The target is a DUF1579 domain-containing protein from Ferrimonas. Its binding site is a stretch of strands rich in aromatic side chains, bordered by loops that carry charged and polar groups.

Target sequence: MRAMVLLWLCSFSLSAELAPAFEPLAPMVGKTWRGEFSNSTPERPMVDISTWEEALQGQAVRIRHSLNQGEYEGETFIVYNKALEELEFFYFTTAGFYTRGQVTFEGDTMISHETVTGSEQGITEVKAEVRLLPDGSMAHQAYYLQNGEWVKGHAAEYRAIEP

The starting design is a helical minibinder of 77 residues: DDDDDDDDAAAAAADDDAWEAFRRALKLIRKVQQNGDDEAADELEEIAEEYGGRFIEPNMFRVYRVIKQLIEERRRQ

Structure prediction before any mutation:
């Protein structure tokens, strides 16, 4: 039993366990996700490859994504702010900007929130909702608060693929 | 005979055109940042003038901000 438990722990712990604050993210981590946006066409493809992985010896979740094989890429670190007792994200892009915000959960739904300042388009907040569906796909829906009203952005449904 | 149906069709096409302009802008930003490409910078300015108000969705409006920053930086040279 001890040898079997050690072998099981070595097998599972090779992925280094996430700290407890990240537990709700675990079902999405360790996978590569392929998503096609609702506006994608053969002439104007919008296909994203997003890899979710444990990072920093369990102190972060790292999400690397590449739109259309590198036309636009980004890297997110989700970390735990111990002083505020909340998850935060930092998102860096090949377009030369970065953003940050908070990550919360409502049931099975992961929600990212970001306050926006200085938008000429009247945008003051952004959020995204991400959840696993019963068929194993991962649904992503963006929203933006424009001139005091929430508007749905583009959506994608991701499926797990082999890297 | 003079109705608003054409406006609705134009709005739908504008969404597709704004996303295409977004994808074009990403390529041009790289050229400006890597090489100081003046033609790319001129085209970015045209995109910002024509499409900037339609770069609304998340990441699109942030790319618009990058374009404006690049334009402003070049104007100070």
């Amino acid at each position: 039993m001890r040898a079997m438990v050690l072998l099981w722990l070595c097998s599972f712990s090779l992925s280094a366990e996430l700290a407890p604050a990240f537990e709700p993210l675990a079902p999405m981590v360790g996978k590569t996700w392929r998503g096609e946006f609702s506006n994608s066409t053969p002439e104007r493809p919008m296909v994203d490859i997003s890899t979710w992985e444990e990072a920093l010896q369990g102190q972060a979740v790292r999400i690397r994504h590449s739109l259309n094989q590198g036309e636009y890429e980004g890297e997110t670190f989700i970390v735990y702010n111990k002083a505020l007792e909340e998850l935060e994200f930092f998102y860096f892009t090949t377009a030369g900007f970065y953003t940050r915000g908070q990550v919360t959960f409502e049931g099975d739904t992961m929600i990212s929130h970001e306050t926006v300042t200085g938008s000429e388009q009247g945008i003051t907040e952004v959020k995204a909702e991400v959840r696993l569906l019963p068929d194993g796909s991962m649904a992503h829906q963006a929203y933006y608060l424009q001139n005091g009203e929430w508007v749905k952005g583009h959506a994608a449904e991701y499926r797990a693929i082999e890297p | 005979d003079d109705d608003d149906d054409d406006d609705d069709a134009a709005a739908a096409a504008a969404d597709d055109d704004a996303w295409e302009a977004f994808r074009r802008a990403l390529k041009l930003i790289r050229k400006v940042q890597q090489n100081g490409d003046d033609e790319a910078a001129d085209e970015l300015e045209e995109i910002a003038e024509e499409y900037g108000g339609r770069f609304i969705e998340p990441n699109m409006f942030r790319v618009y901000r990058v374009i404006k920053q690049l334009i402003e930086e070049r104007r100070r040279q």

All structures and binding effects here are computed, not measured, and may be mistaken. Each candidate makes a few swaps in the parent, the best design so far, and is compared with it.

## Two aspartates and a ring

Binder Asp16 and Asp17 hold target Arg44, while binder Phe61 rests on target Val116, Ile123 and Val126. With D16A, D17A and F61I, is affinity gained or lost?

The prediction is a large loss. No reliable bound arrangement emerges, so we cannot tell whether removing the acids or reshaping the hydrophobic contact matters more.

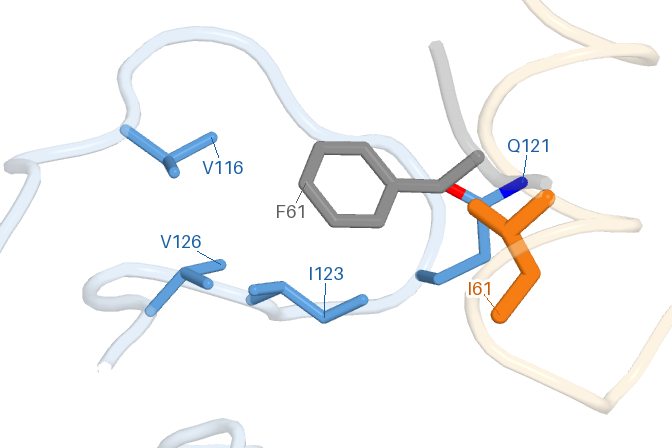
F61I, laid onto the parent's pose, beside target Val116, Ile123 and Val126, with the old side chain gray, the new one orange and target residues blue. Throughout, dashed lines are the polar contacts of just the one model drawn; the description keeps to bonds found in a majority of the models.

## From amide to acid

Binder Asn59 hydrogen-bonds to target Tyr72 and lies against Phe97; binder Arg24 has no lasting contact. How does a candidate with R24A and N59D fare?

It is predicted to fare better, and becomes the parent. Asp59 now hydrogen-bonds to both target Tyr72 and Tyr91. A carboxylate accepts bonds well from tyrosine hydroxyls, which may explain the gain, although R24A is not tested separately.

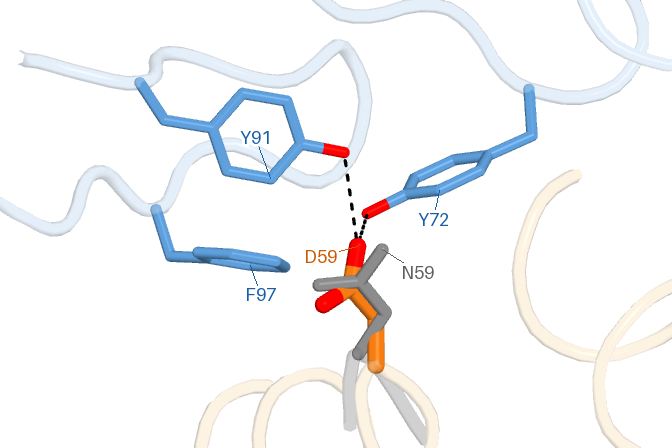
N59D among target Tyr72, Tyr91 and Phe97.

## Moving charges

Binder Glu20 pairs with target Arg44, binder Val66 sits on target Phe97, and binder Val63 grazes Ala95 and Phe97. Would E20K, V63L and V66D improve the binder?

Probably not; the model makes it far worse. Lys20 lets go of the arginine and Asp66 leaves the ring, while Leu63 remains peripheral. Like charges repelling and an acid facing a hydrophobic surface are both plausible causes.

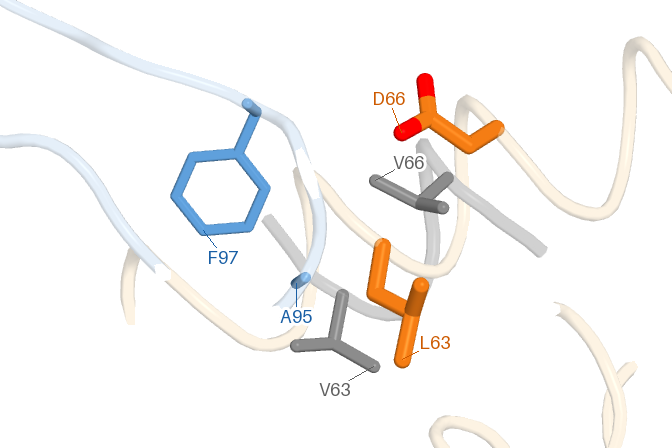
V66D and V63L near target Ala95 and Phe97.

## Entering the third helix

Binder Glu57 hydrogen-bonds to the backbone and side chain of target His154, and binder Pro58 lies on target Val126 and Tyr144. How do E57L and P58D measure up?

They probably underperform the parent. Leu57 touches target Tyr144 and Gly153, but its side chain cannot hydrogen-bond. Asp58 bonds to Tyr144 and His154 yet leaves Val126, apparently a poor exchange.

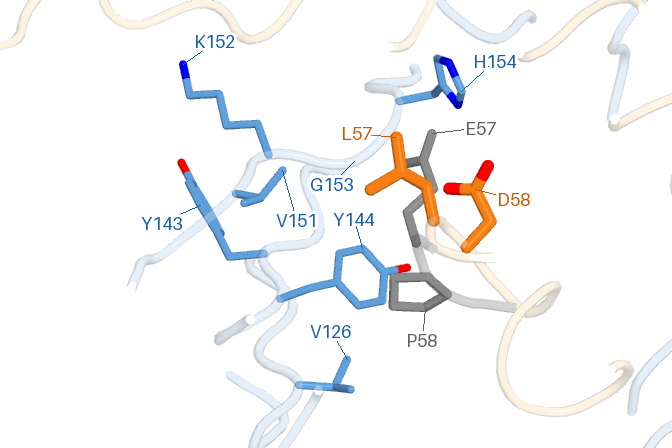
E57L and P58D by target Val126, Tyr144, Gly153 and His154.

## A larger ring, a shorter acid

Binder Phe22 leans on target Tyr72, and binder Glu57 holds target His154. True or false: F22W and E57D would favor binding.

False; predicted binding is about unchanged, and the parent stays. Trp22 also reaches target Leu67, and Asp57 keeps the His154 bonds. Binder Asp59 turns from the two tyrosines to His154, so gains and losses may cancel.

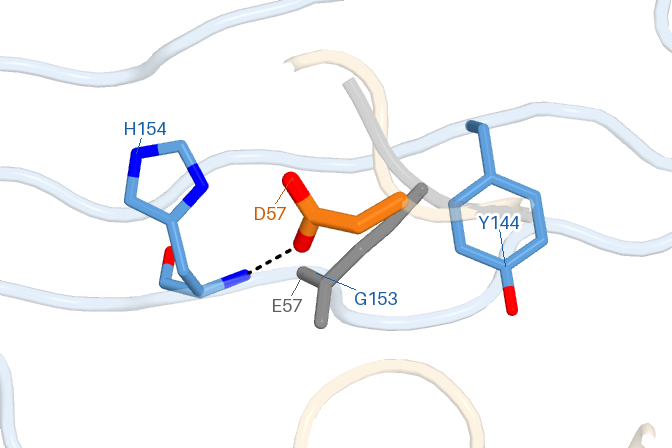
E57D beside target Tyr144, Gly153 and His154.

## Opposite edges

Binder Asp16 now only brushes target Asn39 and Arg44, while binder Lys68 forms a salt bridge with target Glu120. What are D16Q and K68I likely to do to binding?

They likely diminish it. Gln16 bonds to the backbone of target Asn39 and meets Arg44, but Ile68 finds no partner. The missing salt bridge may outweigh the new contacts.

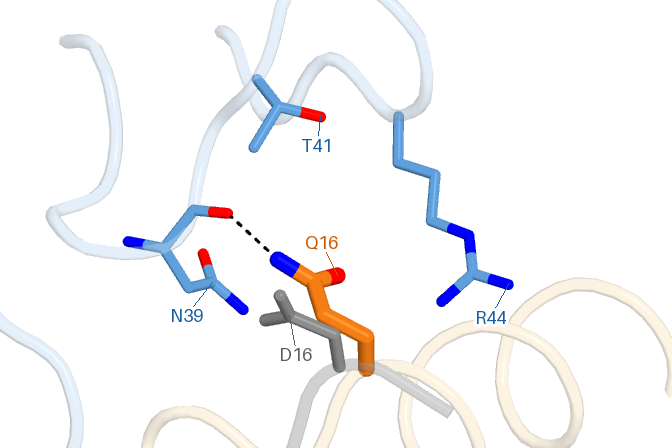
D16Q near target Asn39, Thr41 and Arg44.

## Neighboring acids

Binder Glu57 bonds to target His154, and binder Asp59 to target Tyr72 and Tyr91. Do E57K and D59E raise or lower affinity?

Predicted affinity falls steeply, and the model finds no convincing way to seat the binder. Reversing one charge and lengthening its neighbor may disrupt both sets of hydrogen bonds at once.

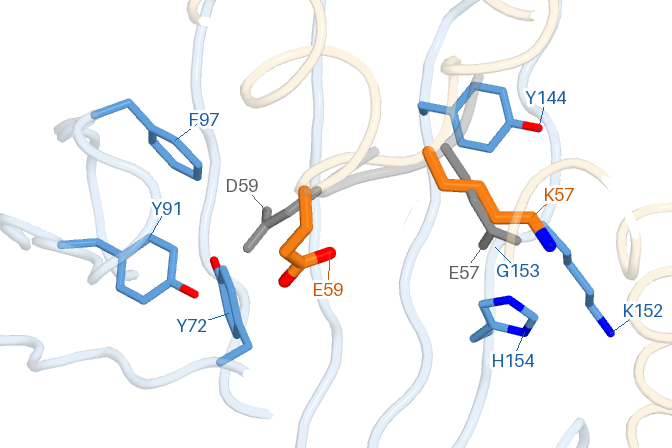
E57K and D59E with target Tyr72, Tyr91, Tyr144 and His154.

## Adding tyrosines

Binder Asp59 holds the target's tyrosine pair, Val63 skims target Ala95 and Phe97, and Lys68 pairs with target Glu120. How does the combination of D59Y, V63Y and K68N fare?

Far worse, by prediction. Tyr59 meets target Phe37, Tyr72 and His154, and Tyr63 gains packing and a bond to target Thr94. Yet the bonds from position 59 and the salt bridge vanish, and added bulk seemingly cannot replace them.

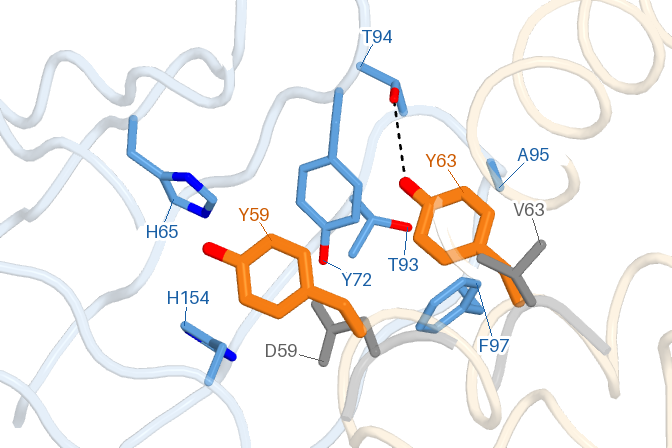
D59Y and V63Y around target Tyr72, Thr94, Phe97 and His154.

## Aromatics on the first helix

Binder Phe22 touches target Tyr72, Arg23 pairs with target Glu71, and Asp59 bonds to both target tyrosines. Would F22W, R23F and D59Q make a better binder?

Probably not; it looks worse. Trp22 adds target Leu67, and Phe23 spreads over target Arg44, Met46, Leu67 and Glu71. Gln59 merely touches Tyr72. Since Trp22 was tolerated earlier, the lost polar pairings at 23 and 59 are the likelier causes.

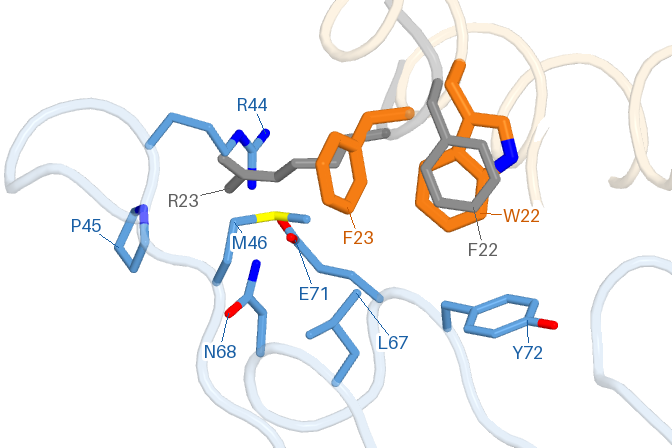
R23F and F22W near target Met46, Leu67, Glu71 and Tyr72.

## One base for another

Binder Leu26 lies on target Tyr72 and Ala95, and Gln33 skims that alanine. Binder Arg62 touches target Phe97 and Thr99 and pairs with Glu114. How do L26F, Q33I and R62K compare with the parent?

They probably underperform it badly. Lys62 keeps the arginine's contacts, Phe26 trades target Ala95 for Glu71, and Ile33 drifts free. These modest shifts do not explain so large a drop.

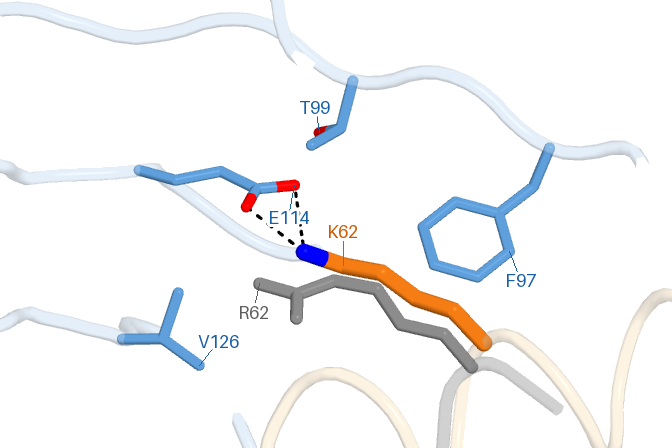
R62K with target Phe97, Thr99, Glu114 and Val126.

## Trimming the third helix

Binder Ala14 has no regular partner, Phe61 covers target Val116, Ile123 and Val126, and Arg62 pairs with target Glu114. True or false: A14D, F61L and R62G would favor binding.

True, the model says, and this becomes the parent. Leu61 fits against target Val116, Gln121 and Ile123, while Gly62 gives up the salt bridge. Asp14 approaches target Ser38 and Asn39, binder Asp16 bonds to Asn39, and binder Trp19 gains target Phe37 and His154. Smaller side chains may let the binder settle differently, though no single swap can be credited.

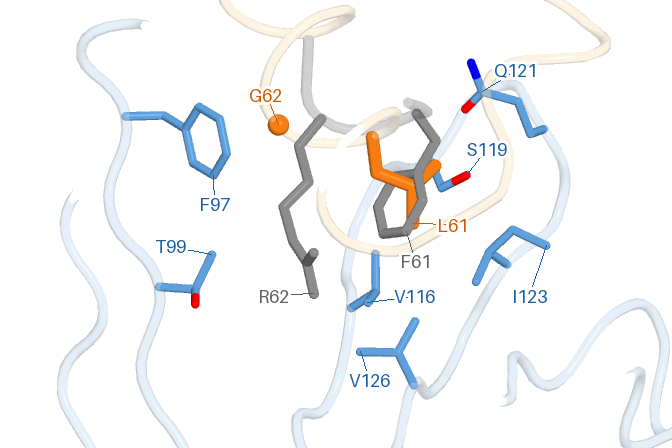
F61L and R62G by target Phe97, Val116, Gln121 and Ile123.

## Along the first helix

Binder Ala12 grazes target Tyr144, Arg23 pairs with target Glu71, and Leu26 rests on target Tyr72 and Ala95. What should we expect from A12L, R23K and L26F?

Likely much weaker binding. Leu12 stays marginal, Phe26 adds target Glu71, and Lys23 abandons that acid for target Pro45 and Met46. Keeping a positive charge does not guarantee a salt bridge. L26F is also suspect, having now appeared in two large losses.

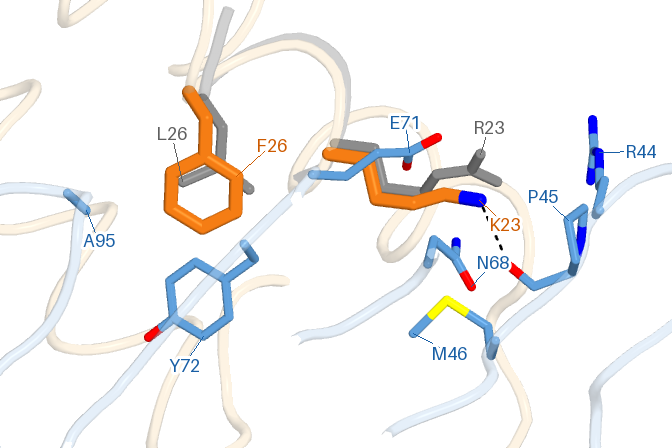
R23K and L26F near target Pro45, Met46, Glu71 and Tyr72.

## Replacing two rings

Binder Ala13 touches target Gly153, Phe22 meets target Tyr72, and Tyr64 lies along target Glu120 and Gln121, bonding to the former. Do A13P, F22D and Y64A gain or lose affinity?

They are predicted to lose a great deal, with no dependable bound structure. Stripping aromatic contacts from two helices could be responsible, though the proline may contribute.

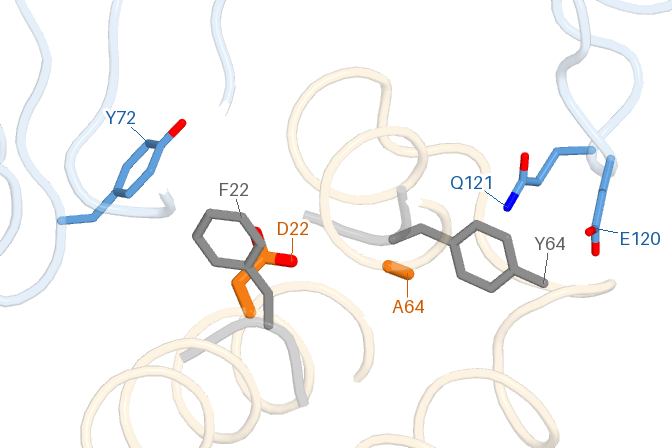
Y64A and F22D, laid onto the parent's pose, with target Tyr72, Glu120 and Gln121.

## Two threonines

Binder Phe22 rests on target Tyr72, and Gln33 just reaches target Ala95. How does the F22T and Q33T candidate fare?

It is expected to fare far worse. Neither threonine holds a contact, and binder Trp19 and Leu61 lose some packing. Threonine is probably too short to reach Tyr72, and its branching also suits helices poorly.

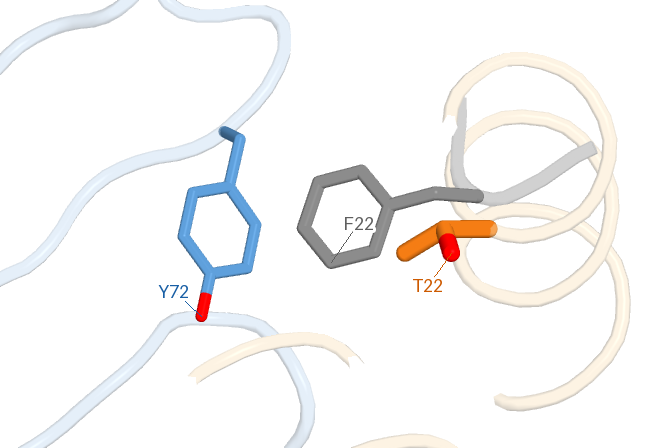
F22T opposite target Tyr72.

## Revisiting position 59

Binder Asp59 bonds to target Tyr72 and Tyr91, while Arg65 only skirts target Phe97, Tyr98 and Thr99. Would D59Y and R65I help?

Probably not; predicted binding is much poorer. Tyr59 touches target Tyr72 without either hydrogen bond, and Ile65 makes only glancing contact. Every candidate replacing Asp59 has lost ground, suggesting that a short acid suits this spot, though each carried other swaps.

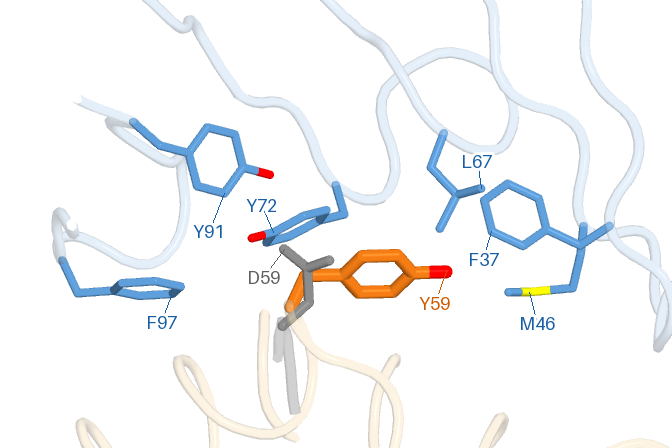
D59Y among target Phe37, Tyr72, Tyr91 and Phe97.

## A loop, an acid and a proline

Binder Ala13 touches target Gly153, Asp17 pairs with target Arg44, and Pro58 sits on target Val126. How do A13R, D17E and P58A measure up?

They probably match the parent, which stays. Arg13 and Glu17 make no lasting contacts, while Ala58 still reaches target Val126. Neither the proline ring nor that salt bridge appears essential.

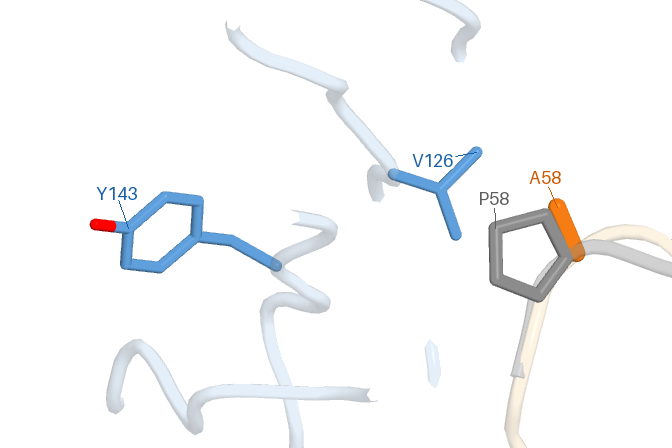
P58A beside target Val126 and Tyr143.

## An arginine and two glycines

Binder Arg23 pairs with target Glu71, the backbone of Gly52 bonds to target Gln121, and Gly62 hardly reaches target Phe97. True or false: R23L, G52T and G62L would favor binding.

False; they are predicted to disfavor it strongly. Leu23 touches target Met46 and Glu71, and Leu62 meets Phe97, but the salt bridge is gone and Thr52 loses the backbone bond. Again, extra hydrophobic contact seems not to repay lost polar pairings.

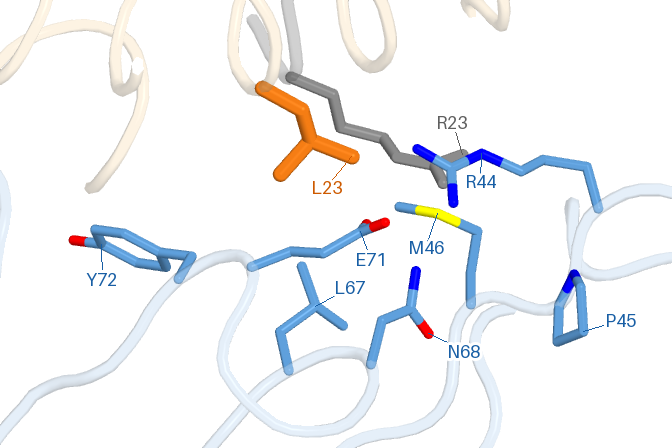
R23L near target Met46, Glu71 and Tyr72.

## Aliphatic side chains

Binder Phe22 and Leu26 both rest on target Tyr72, with Leu26 also touching Ala95. What are F22L and L26I likely to do?

They likely weaken binding. Leu22 loses the tyrosine, and Ile26 keeps it but loses the alanine. Among the residues tried at 22, only aromatic ones are seen reaching target Tyr72, which may account for the decline.

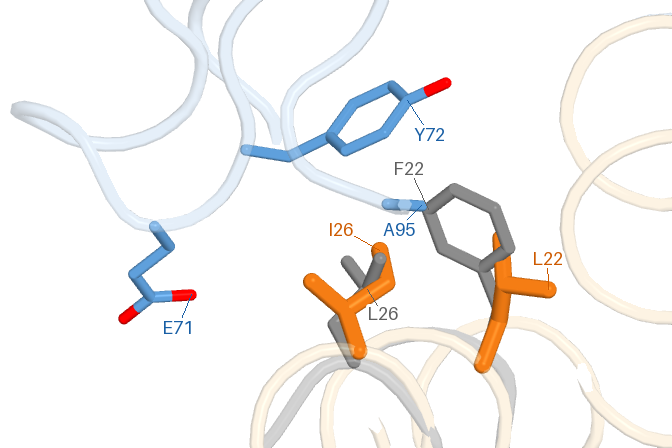
L26I and F22L by target Glu71, Tyr72 and Ala95.

## A lysine at the helix tip

Binder Asp38 makes no lasting contact, Ile56 lies on target Gln121, Ile123 and Tyr144, and Pro58 touches target Val126. Do D38E, I56V and P58K gain or lose affinity?

They gain predicted affinity, and all three are kept. Glu38 stays clear of the target, and Val56 preserves the old contacts. Lys58 lies along target Tyr91 and Val126, bonds to Thr99 and pairs with Glu114, the acid once held by binder Arg62. A greasy stem with a charged tip suits this mixed surface, making P58K the likeliest contributor, though it is not tested alone.

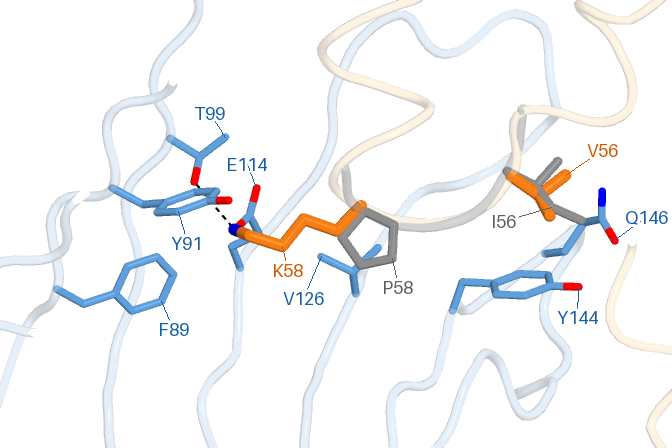
I56V and P58K with target Tyr91, Thr99, Glu114, Val126 and Tyr144.

## What this target wants

The best design carries A14D, R24A, D38E, I56V, P58K, N59D, F61L and R62G, and is predicted to bind far better than the start.

Final sequence: DDDDDDDDAAAAADDDDAWEAFRAALKLIRKVQQNGDEEAADELEEIAEEYGGRFVEKDMLGVYRVIKQLIEERRRQ

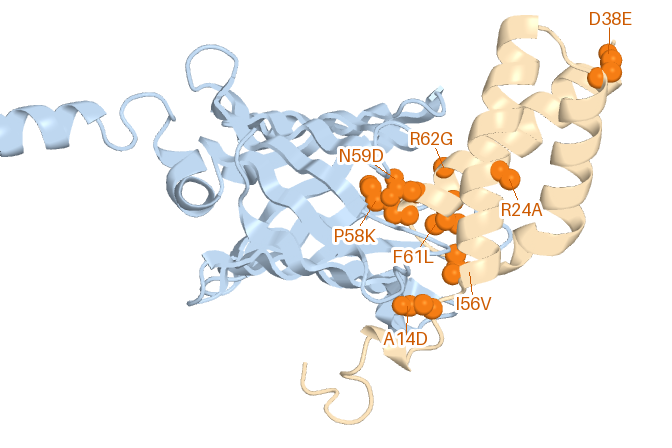
The final complex, with the target pale blue, the binder pale orange and side chains that differ from the start as orange spheres.

At the center, the predictions favor an acid at binder position 57 for target His154, lysine at 58 for target Thr99 and Glu114, and aspartate at 59 for target Tyr72 and Tyr91. Around these, they favor moderate hydrophobic side chains at binder 56 and 61 against target Ile123 and its neighbors, valine at 66 on target Phe97, and glycine at 52 and 62. Binder Tyr64 and Lys68 hold target Glu120.

On the binder's first helix, they favor Trp19 against target Phe37 and Met46, an aromatic at 22 and leucine at 26 on target Tyr72, and arginine at 23 for target Glu71. Nearby acids suit the target loop bearing Asn39 and Arg44.

They disfavor reversing the charges at binder 20 and 57, shrinking the ring at 22, enlarging 26 or 59, and trading polar pairings for bulk. Because the swaps came in groups, each preference remains an inference.